# Substitutions in a minibinder against a MarR family regulator

The target is a MarR family winged helix-turn-helix transcriptional regulator from Bacillota.

Target sequence: MNKQELRDELMHQLWRMNKMDLIVSLQEFIEGETATLSFLGSCAGRQVTPSQISDNLHISRARTANILRSLRRKKFVEMCILEDDRRKMCVSLTEAGKAFLEEKRRFLTEYFDLYVEVLGEQDIKELTRLLEKTADSERLLKENNQIPGRKP

Starting minibinder sequence: GLLRLKLRYFQAFNSGDPGLMLDALEELIEYFRRNPGSEDARERILRALSVLKAISVTWSPADQERLERIARWAARAAGDQSVLENFYAQ

Co-folded model of the target and the binder:
Amino acid sequence: MNKQELRDELMHQLWRMNKMDLIVSLQEFIEGETATLSFLGSCAGRQVTPSQISDNLHISRARTANILRSLRRKKFVEMCILEDDRRKMCVSLTEAGKAFLEEKRRFLTEYFDLYVEVLGEQDIKELTRLLEKTADSERLLKENNQIPGRKP
Amino acid sequence: GLLRLKLRYFQAFNSGDPGLMLDALEELIEYFRRNPGSEDARERILRALSVLKAISVTWSPADQERLERIARWAARAAGDQSVLENFYAQ
């Protein structure tokens, strides 16, 4: 295959991957409501402020407020007063929020386990290696200024 | 098969629609009735009941009542009253 054919086939397969239910479900853990619940879950037993959420997820204070409003409406989170500073609010998971987060994680795990079974150990290892190589290559290209528009 | 029904439950869960979640849970219970030796099906049903009970606090009274009826059906299908006892203990 020539260079253009290799490019076009790769683009086609990546486009197909982006439509997979598994990939869509995985993306929910990177940003938004599920990512917020996941962060809160990792902080179990500690008081977490809205500022810490926005900083950890690299999102604006306004977007954090909108996410928290939605999660409060669903009763997945609740607000508390910070013990060390009564003028600050903290956020915690409810039992419903914990249950929701764990079910999301369980389905994601089961879905990936299915693909490990279907593709087999060798193919999954190779796919993992190639994905890592691709991500590392992009990082290096940006560091070397070989890709334009990636400046800080 | 069971895998298809588990994935359908996942899709319903992600939709946020209690009606779809309950529909999918009923399909899992019917599968278990036809396959009572399936520990995987039993485990999926029990976990689904636990999770849905926990998140159902914001559901309509009708949907909460439907979930309770489904829990009673699951207990009968499993021949195990602890299913219903655990549901109410949450």

All structures and outcomes described here are computational predictions, not experimental measurements.

## The face of binder helix 1

The first design carries F13L in binder helix 1, and predicted affinity decreases sharply from that of the starting sequence, which is the baseline until a design improves on it. Binder F13 lies against target F100, E103 and K104, whereas the leucine variant cannot be placed reliably on the target. Leucine is hydrophobic too, but probably lacks the broad, flat surface needed to span these residues.

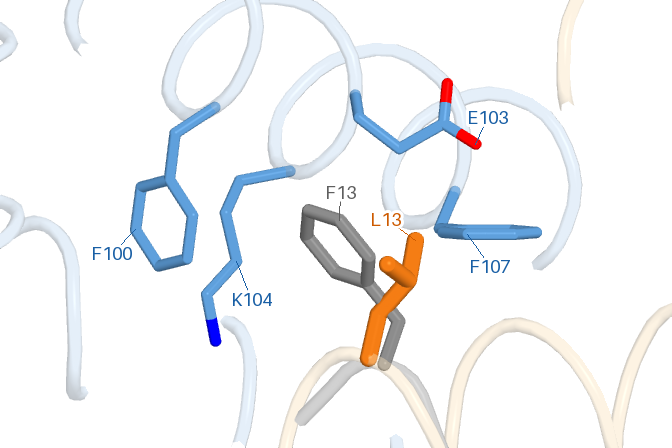
F13L overlaid on the earlier design's pose near target F100, E103, K104 and F107, with the old side chain in gray, the new one in orange and target residues in blue. Each close-up shows one of several predicted models, with close polar atoms joined by dashes; the text counts only contacts that most of the models share.

With Y9L, on the same helix, the binder is far less likely to bind, by the model. Binder Y9 forms a hydrogen bond to target E103, and no dependable binding mode emerges after the substitution. Leucine removes both the hydroxyl and the ring, so either loss could be responsible.

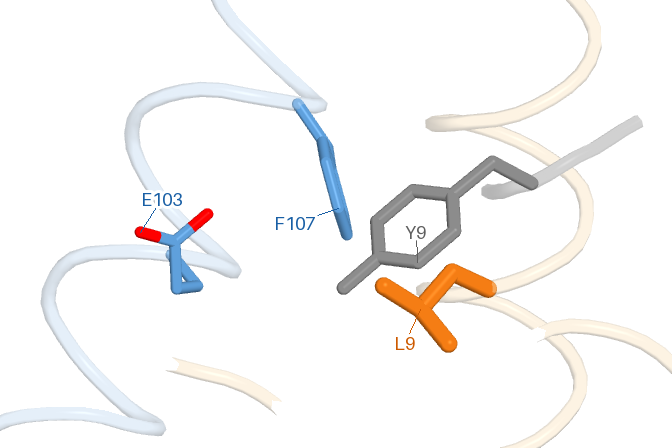
Y9L with target E103 and F107.

F10L lowers predicted affinity and is also set aside. Binder F10 rests on target F107, while L10 touches target E103, F107 and E110. The wider set of neighbors does not explain the decrease, although a branched side chain may fit this surface less well.

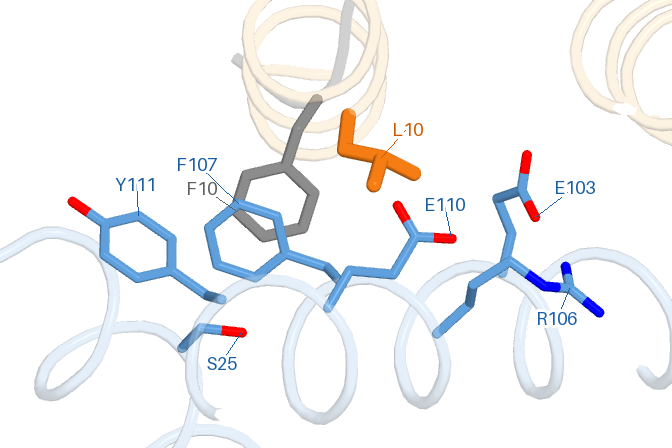
F10L among target residues including E103, F107 and E110.

L7Y+I55M alters binder helices 1 and 3 together, and predicted affinity falls steeply. In the baseline, binder L7 meets target Y111, and binder I55 meets target F76 and A96. The variant has no well-defined pose, and the effects of the bulkier tyrosine and the more flexible methionine cannot be separated.

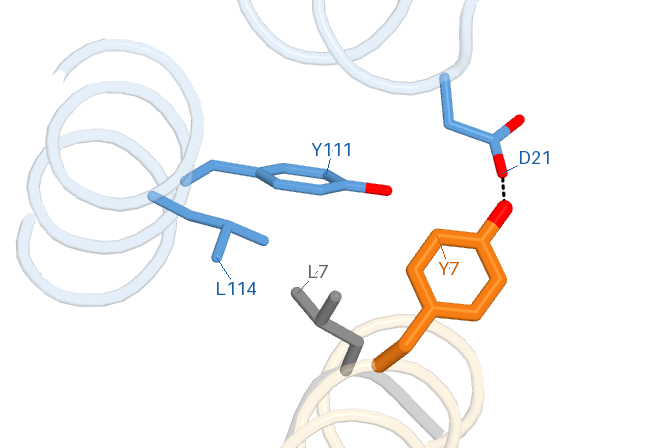
L7Y with target D21, Y111 and L114.

## Along binder helix 3

R44W leaves predicted affinity essentially unchanged, so the baseline keeps its arginine. Binder R44 forms a salt bridge with target E110 but also lies near the positive charge of target R106. Tryptophan leans against both residues without carrying a charge. The lost attraction may be offset by added packing and relief from repulsion.

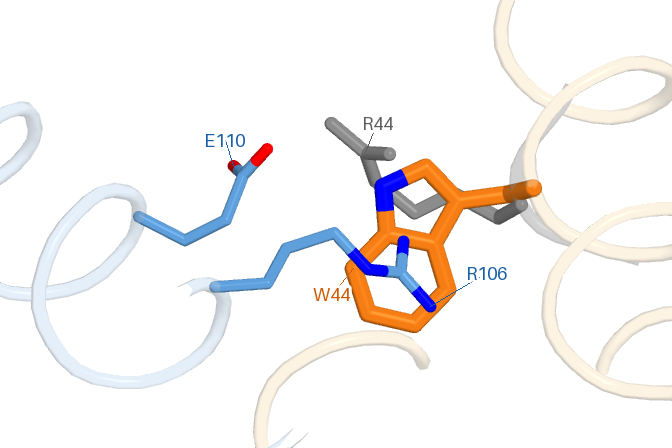
R44W with target R106 and E110.

The model rates the I55D design much less likely to bind. Binder I55 occupies a nonpolar patch at target F76 and A96, and with aspartate there the complex is no longer predicted with confidence. A likely cause is the cost of stripping water from a carboxylate in a hydrophobic site.

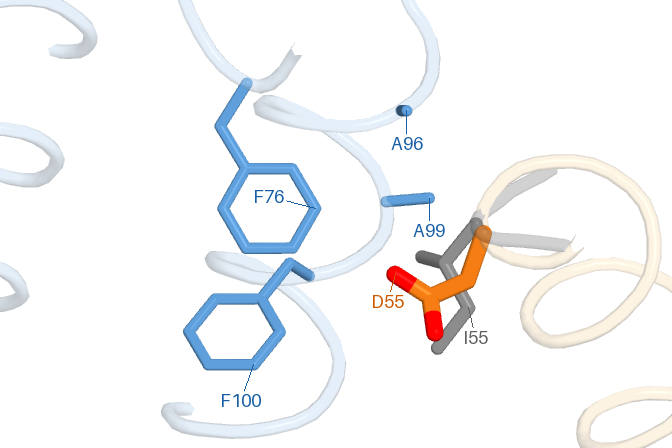
I55D overlaid on the earlier design's pose, with target F76, A96, A99 and F100.

Predicted affinity increases with D23S+T58P, which becomes the baseline. Binder position 23, in helix 2, has no persistent target contact as either aspartate or serine. At position 58 in helix 3, proline sits against target K74 and K75 just as threonine does. Elsewhere, binder N14 gains a hydrogen bond to target S25. The contacts at the substituted sites do not account for the gain, and neither substitution can be credited alone.

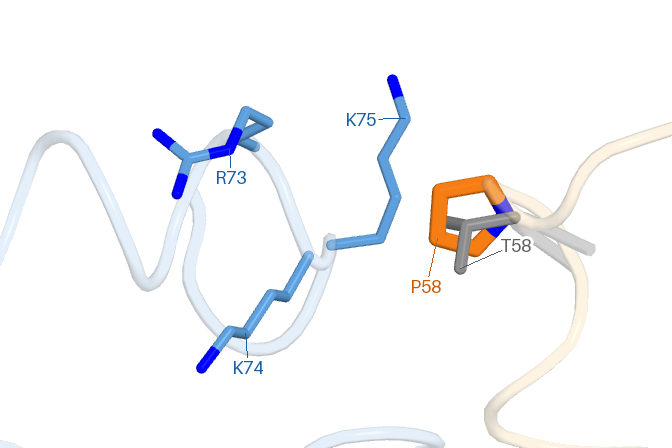
T58P with target R73, K74 and K75.

## Contacts with the target surface from A96 to Y111

Adding F10M makes the binder more likely to bind, by the model, and the substitution is carried forward. Methionine keeps the contact with target F107 and also reaches target E110. Binder R47 gains a salt bridge to target E110, while the hydrogen bond from binder N14 to target S25 and a salt bridge from binder R44 to target E103 disappear. Leucine at this position also reaches E110 yet fares worse than phenylalanine, so that contact alone is an unlikely explanation. The flexible, unbranched methionine may adapt better to the surface, though the two substitutions are made on different baselines.

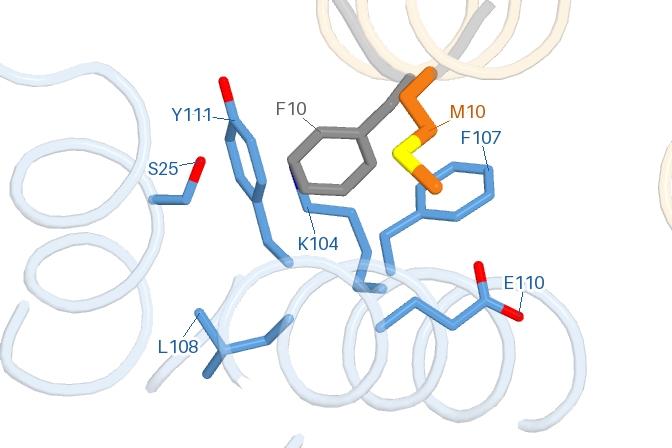
F10M among target residues including K104, F107, E110 and Y111.

F13Y causes a large decrease in predicted affinity. In the current baseline, binder F13 nestles among target F100, E103, K104 and F107, but the tyrosine variant yields no trustworthy pose. Only a hydroxyl is added, which suggests that the site lacks room or a partner for it. Together with F13L, this points to a close fit around phenylalanine.

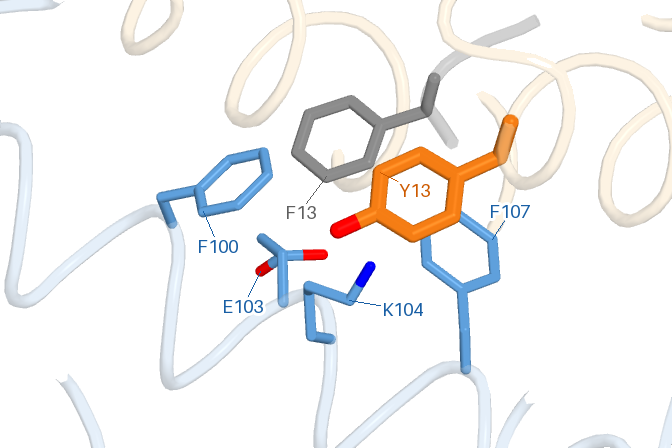
F13Y with target F100, E103, K104 and F107.

The L7M+R44M design is far less likely to bind, according to the model. Baseline L7 only grazes target Y111, and baseline R44 pairs with target E110; with both replaced, the binder's placement is uncertain. Methionine cannot form the salt bridge, but the earlier R44W gives it up at no evident cost, so lost charge need not be the cause.

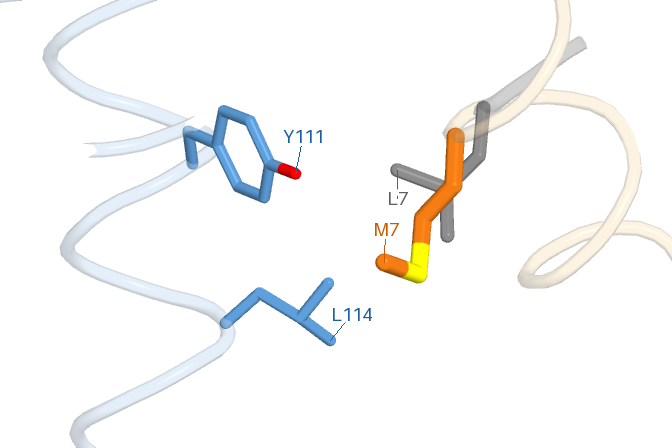
L7M with target Y111 and L114.

Predicted affinity drops markedly with A54G, in binder helix 3. Alanine lightly touches target A96 and A99, and glycine retains only a faint contact with A96. This small change seems insufficient to explain so large an effect. Glycine also favors helices much less than alanine does, and may loosen the segment that presents binder I55.

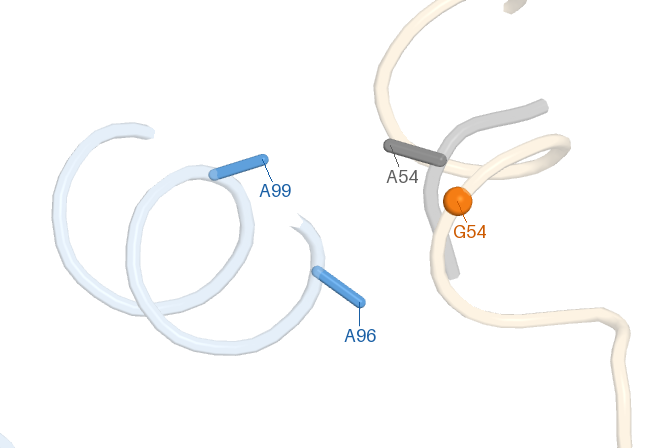
A54G with target A96 and A99.

Combining L7F+R44K greatly reduces predicted affinity. The baseline's light contact from L7 to target Y111 and its salt bridge from R44 to target E110 give way to an unresolved binding mode. Lysine preserves the charge and phenylalanine the hydrophobicity, so side-chain shape may matter at one or both sites.

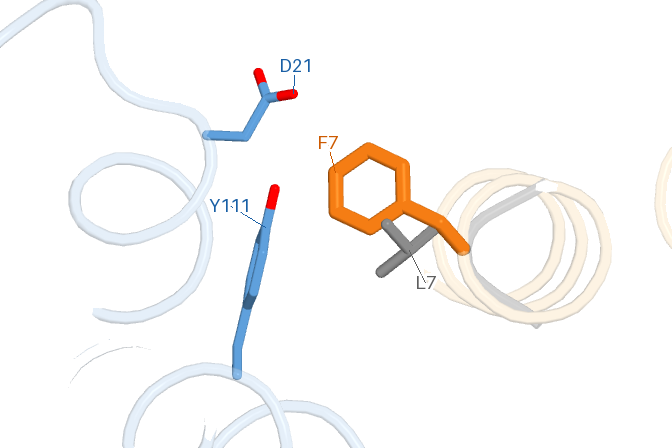
L7F overlaid on the earlier design's pose, with target D21 and Y111.

L7I alone leaves the binder much less likely to bind, by the model. Binder L7 merely brushes target Y111, yet its isomer gives no reliable complex, a result that the contacts do not explain. Isoleucine branches closer to the backbone and might disturb helix 1 or its packing within the binder. This sensitivity makes position 7 a plausible contributor to the losses in the paired designs that alter it.

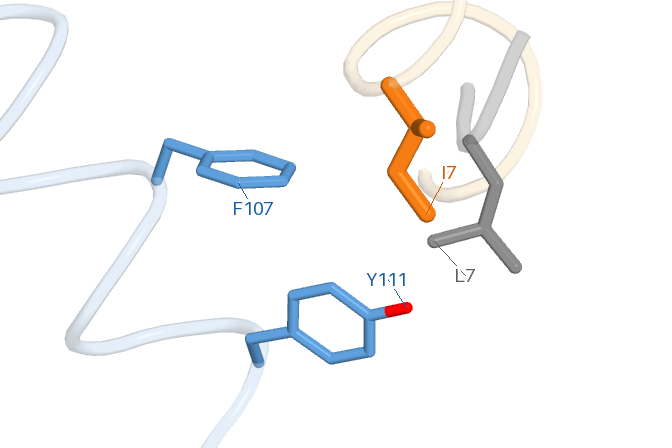
L7I with target F107 and Y111.

For L7M+F13M, predicted affinity is far below the baseline. The substitutions replace the leucine beside target Y111 and the ring held by target F100, E103, K104 and F107, and the model settles on no convincing arrangement. Both binder positions are sensitive to single substitutions, so either could account for the loss.

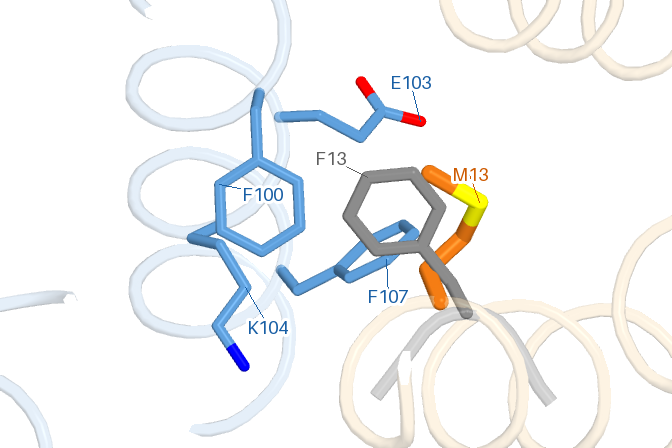
F13M overlaid on the earlier design's pose, with target F100, E103, K104 and F107.

## Binder helix 3 and the target's charged residues

P58S increases predicted affinity and joins D23S and F10M in the baseline. Like proline, serine lies against target K74 and K75, where a target helix passes into a loop, but it also forms a hydrogen bond to the K74 backbone. Nearby, binder I55 gains contact with target F100, and binder V57 with target K75. The new bond, perhaps helped by removing proline from a helix, may seat this part of the binder more closely.

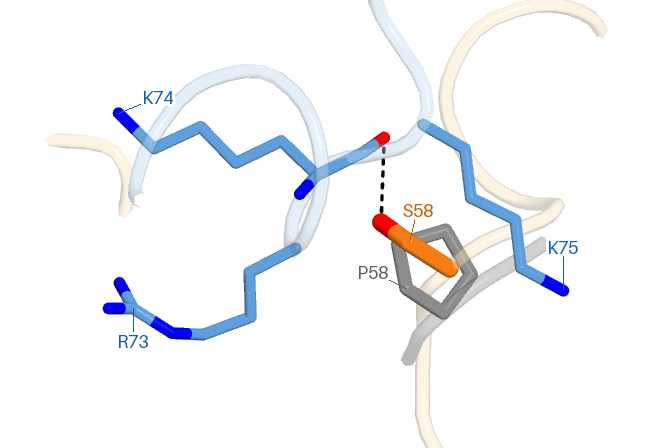
P58S with target R73, K74 and K75.

With R47A, the design is less likely to bind, by the model, and the arginine is retained. Binder R47 forms salt bridges with target E103 and E110 while lying against the similarly charged target R106. Alanine makes no lasting target contact. In addition, binder M10 loses its contact with target E110, and binder R44 shifts its salt bridge from target E110 to E103, approaching R106. The attractions made by R47 appear to outweigh the nearby repulsion.

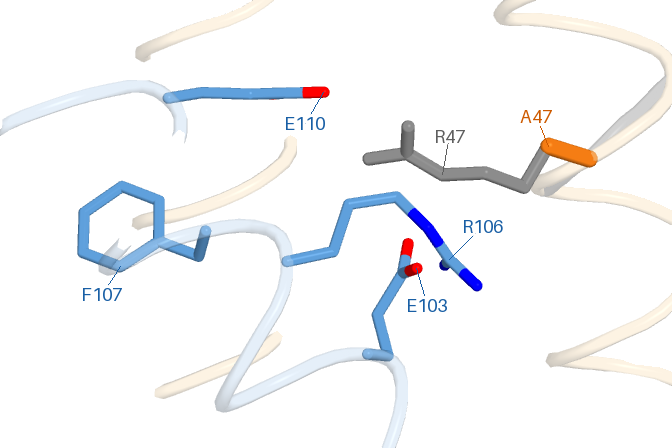
R47A with target E103, R106, F107 and E110.

## The interface as a whole

The best design carries F10M+D23S+T58S relative to the start. By the model, it is far more likely to bind than the starting minibinder, and its interface is predicted with confidence.

Final sequence: GLLRLKLRYMQAFNSGDPGLMLSALEELIEYFRRNPGSEDARERILRALSVLKAISVSWSPADQERLERIARWAARAAGDQSVLENFYAQ

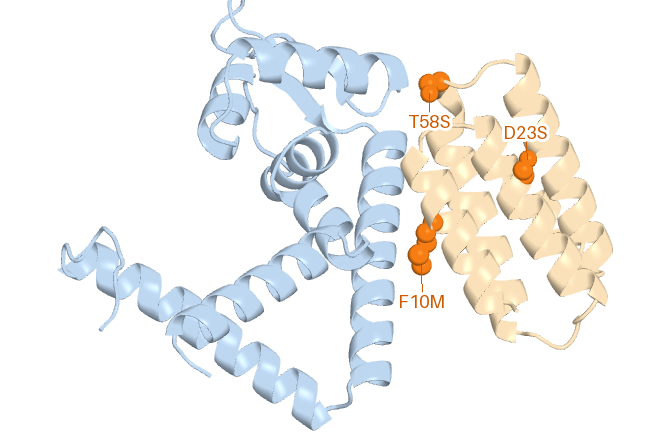
The whole final complex, with the target in pale blue, the binder in pale orange and side chains that differ from the start as orange spheres.

The predictions favor a binder that covers target F76, F100 and F107 with hydrophobic side chains from helices 1 and 3. In helix 1, they prefer phenylalanine at position 13 and flexible methionine at position 10. Binder Y9 also rests on target F107 in the final complex, and binder N14 forms a hydrogen bond to target K104. Leucine is preferred at position 7 despite its marginal contact.

In helix 3, the predictions favor nonpolar I55 against target F76 and F100, with helix-forming A54 beside it. They also favor arginine at position 47, bridging target E103 and E110, and a small hydrogen-bonding residue, serine, at position 58 beside the target K74 backbone. Binder R44 adds a salt bridge to target E110, although tryptophan serves about equally well in the starting sequence.

The changes to avoid, by the model, are leucine or tyrosine at binder position 13, leucine at 9 or 10, isoleucine at 7, glycine at 54, a negative charge at 55 and truncation of R47. Even conservative substitutions on helix 1 can sharply lower predicted affinity, which suggests that this surface selects for side-chain shape as well as hydrophobicity.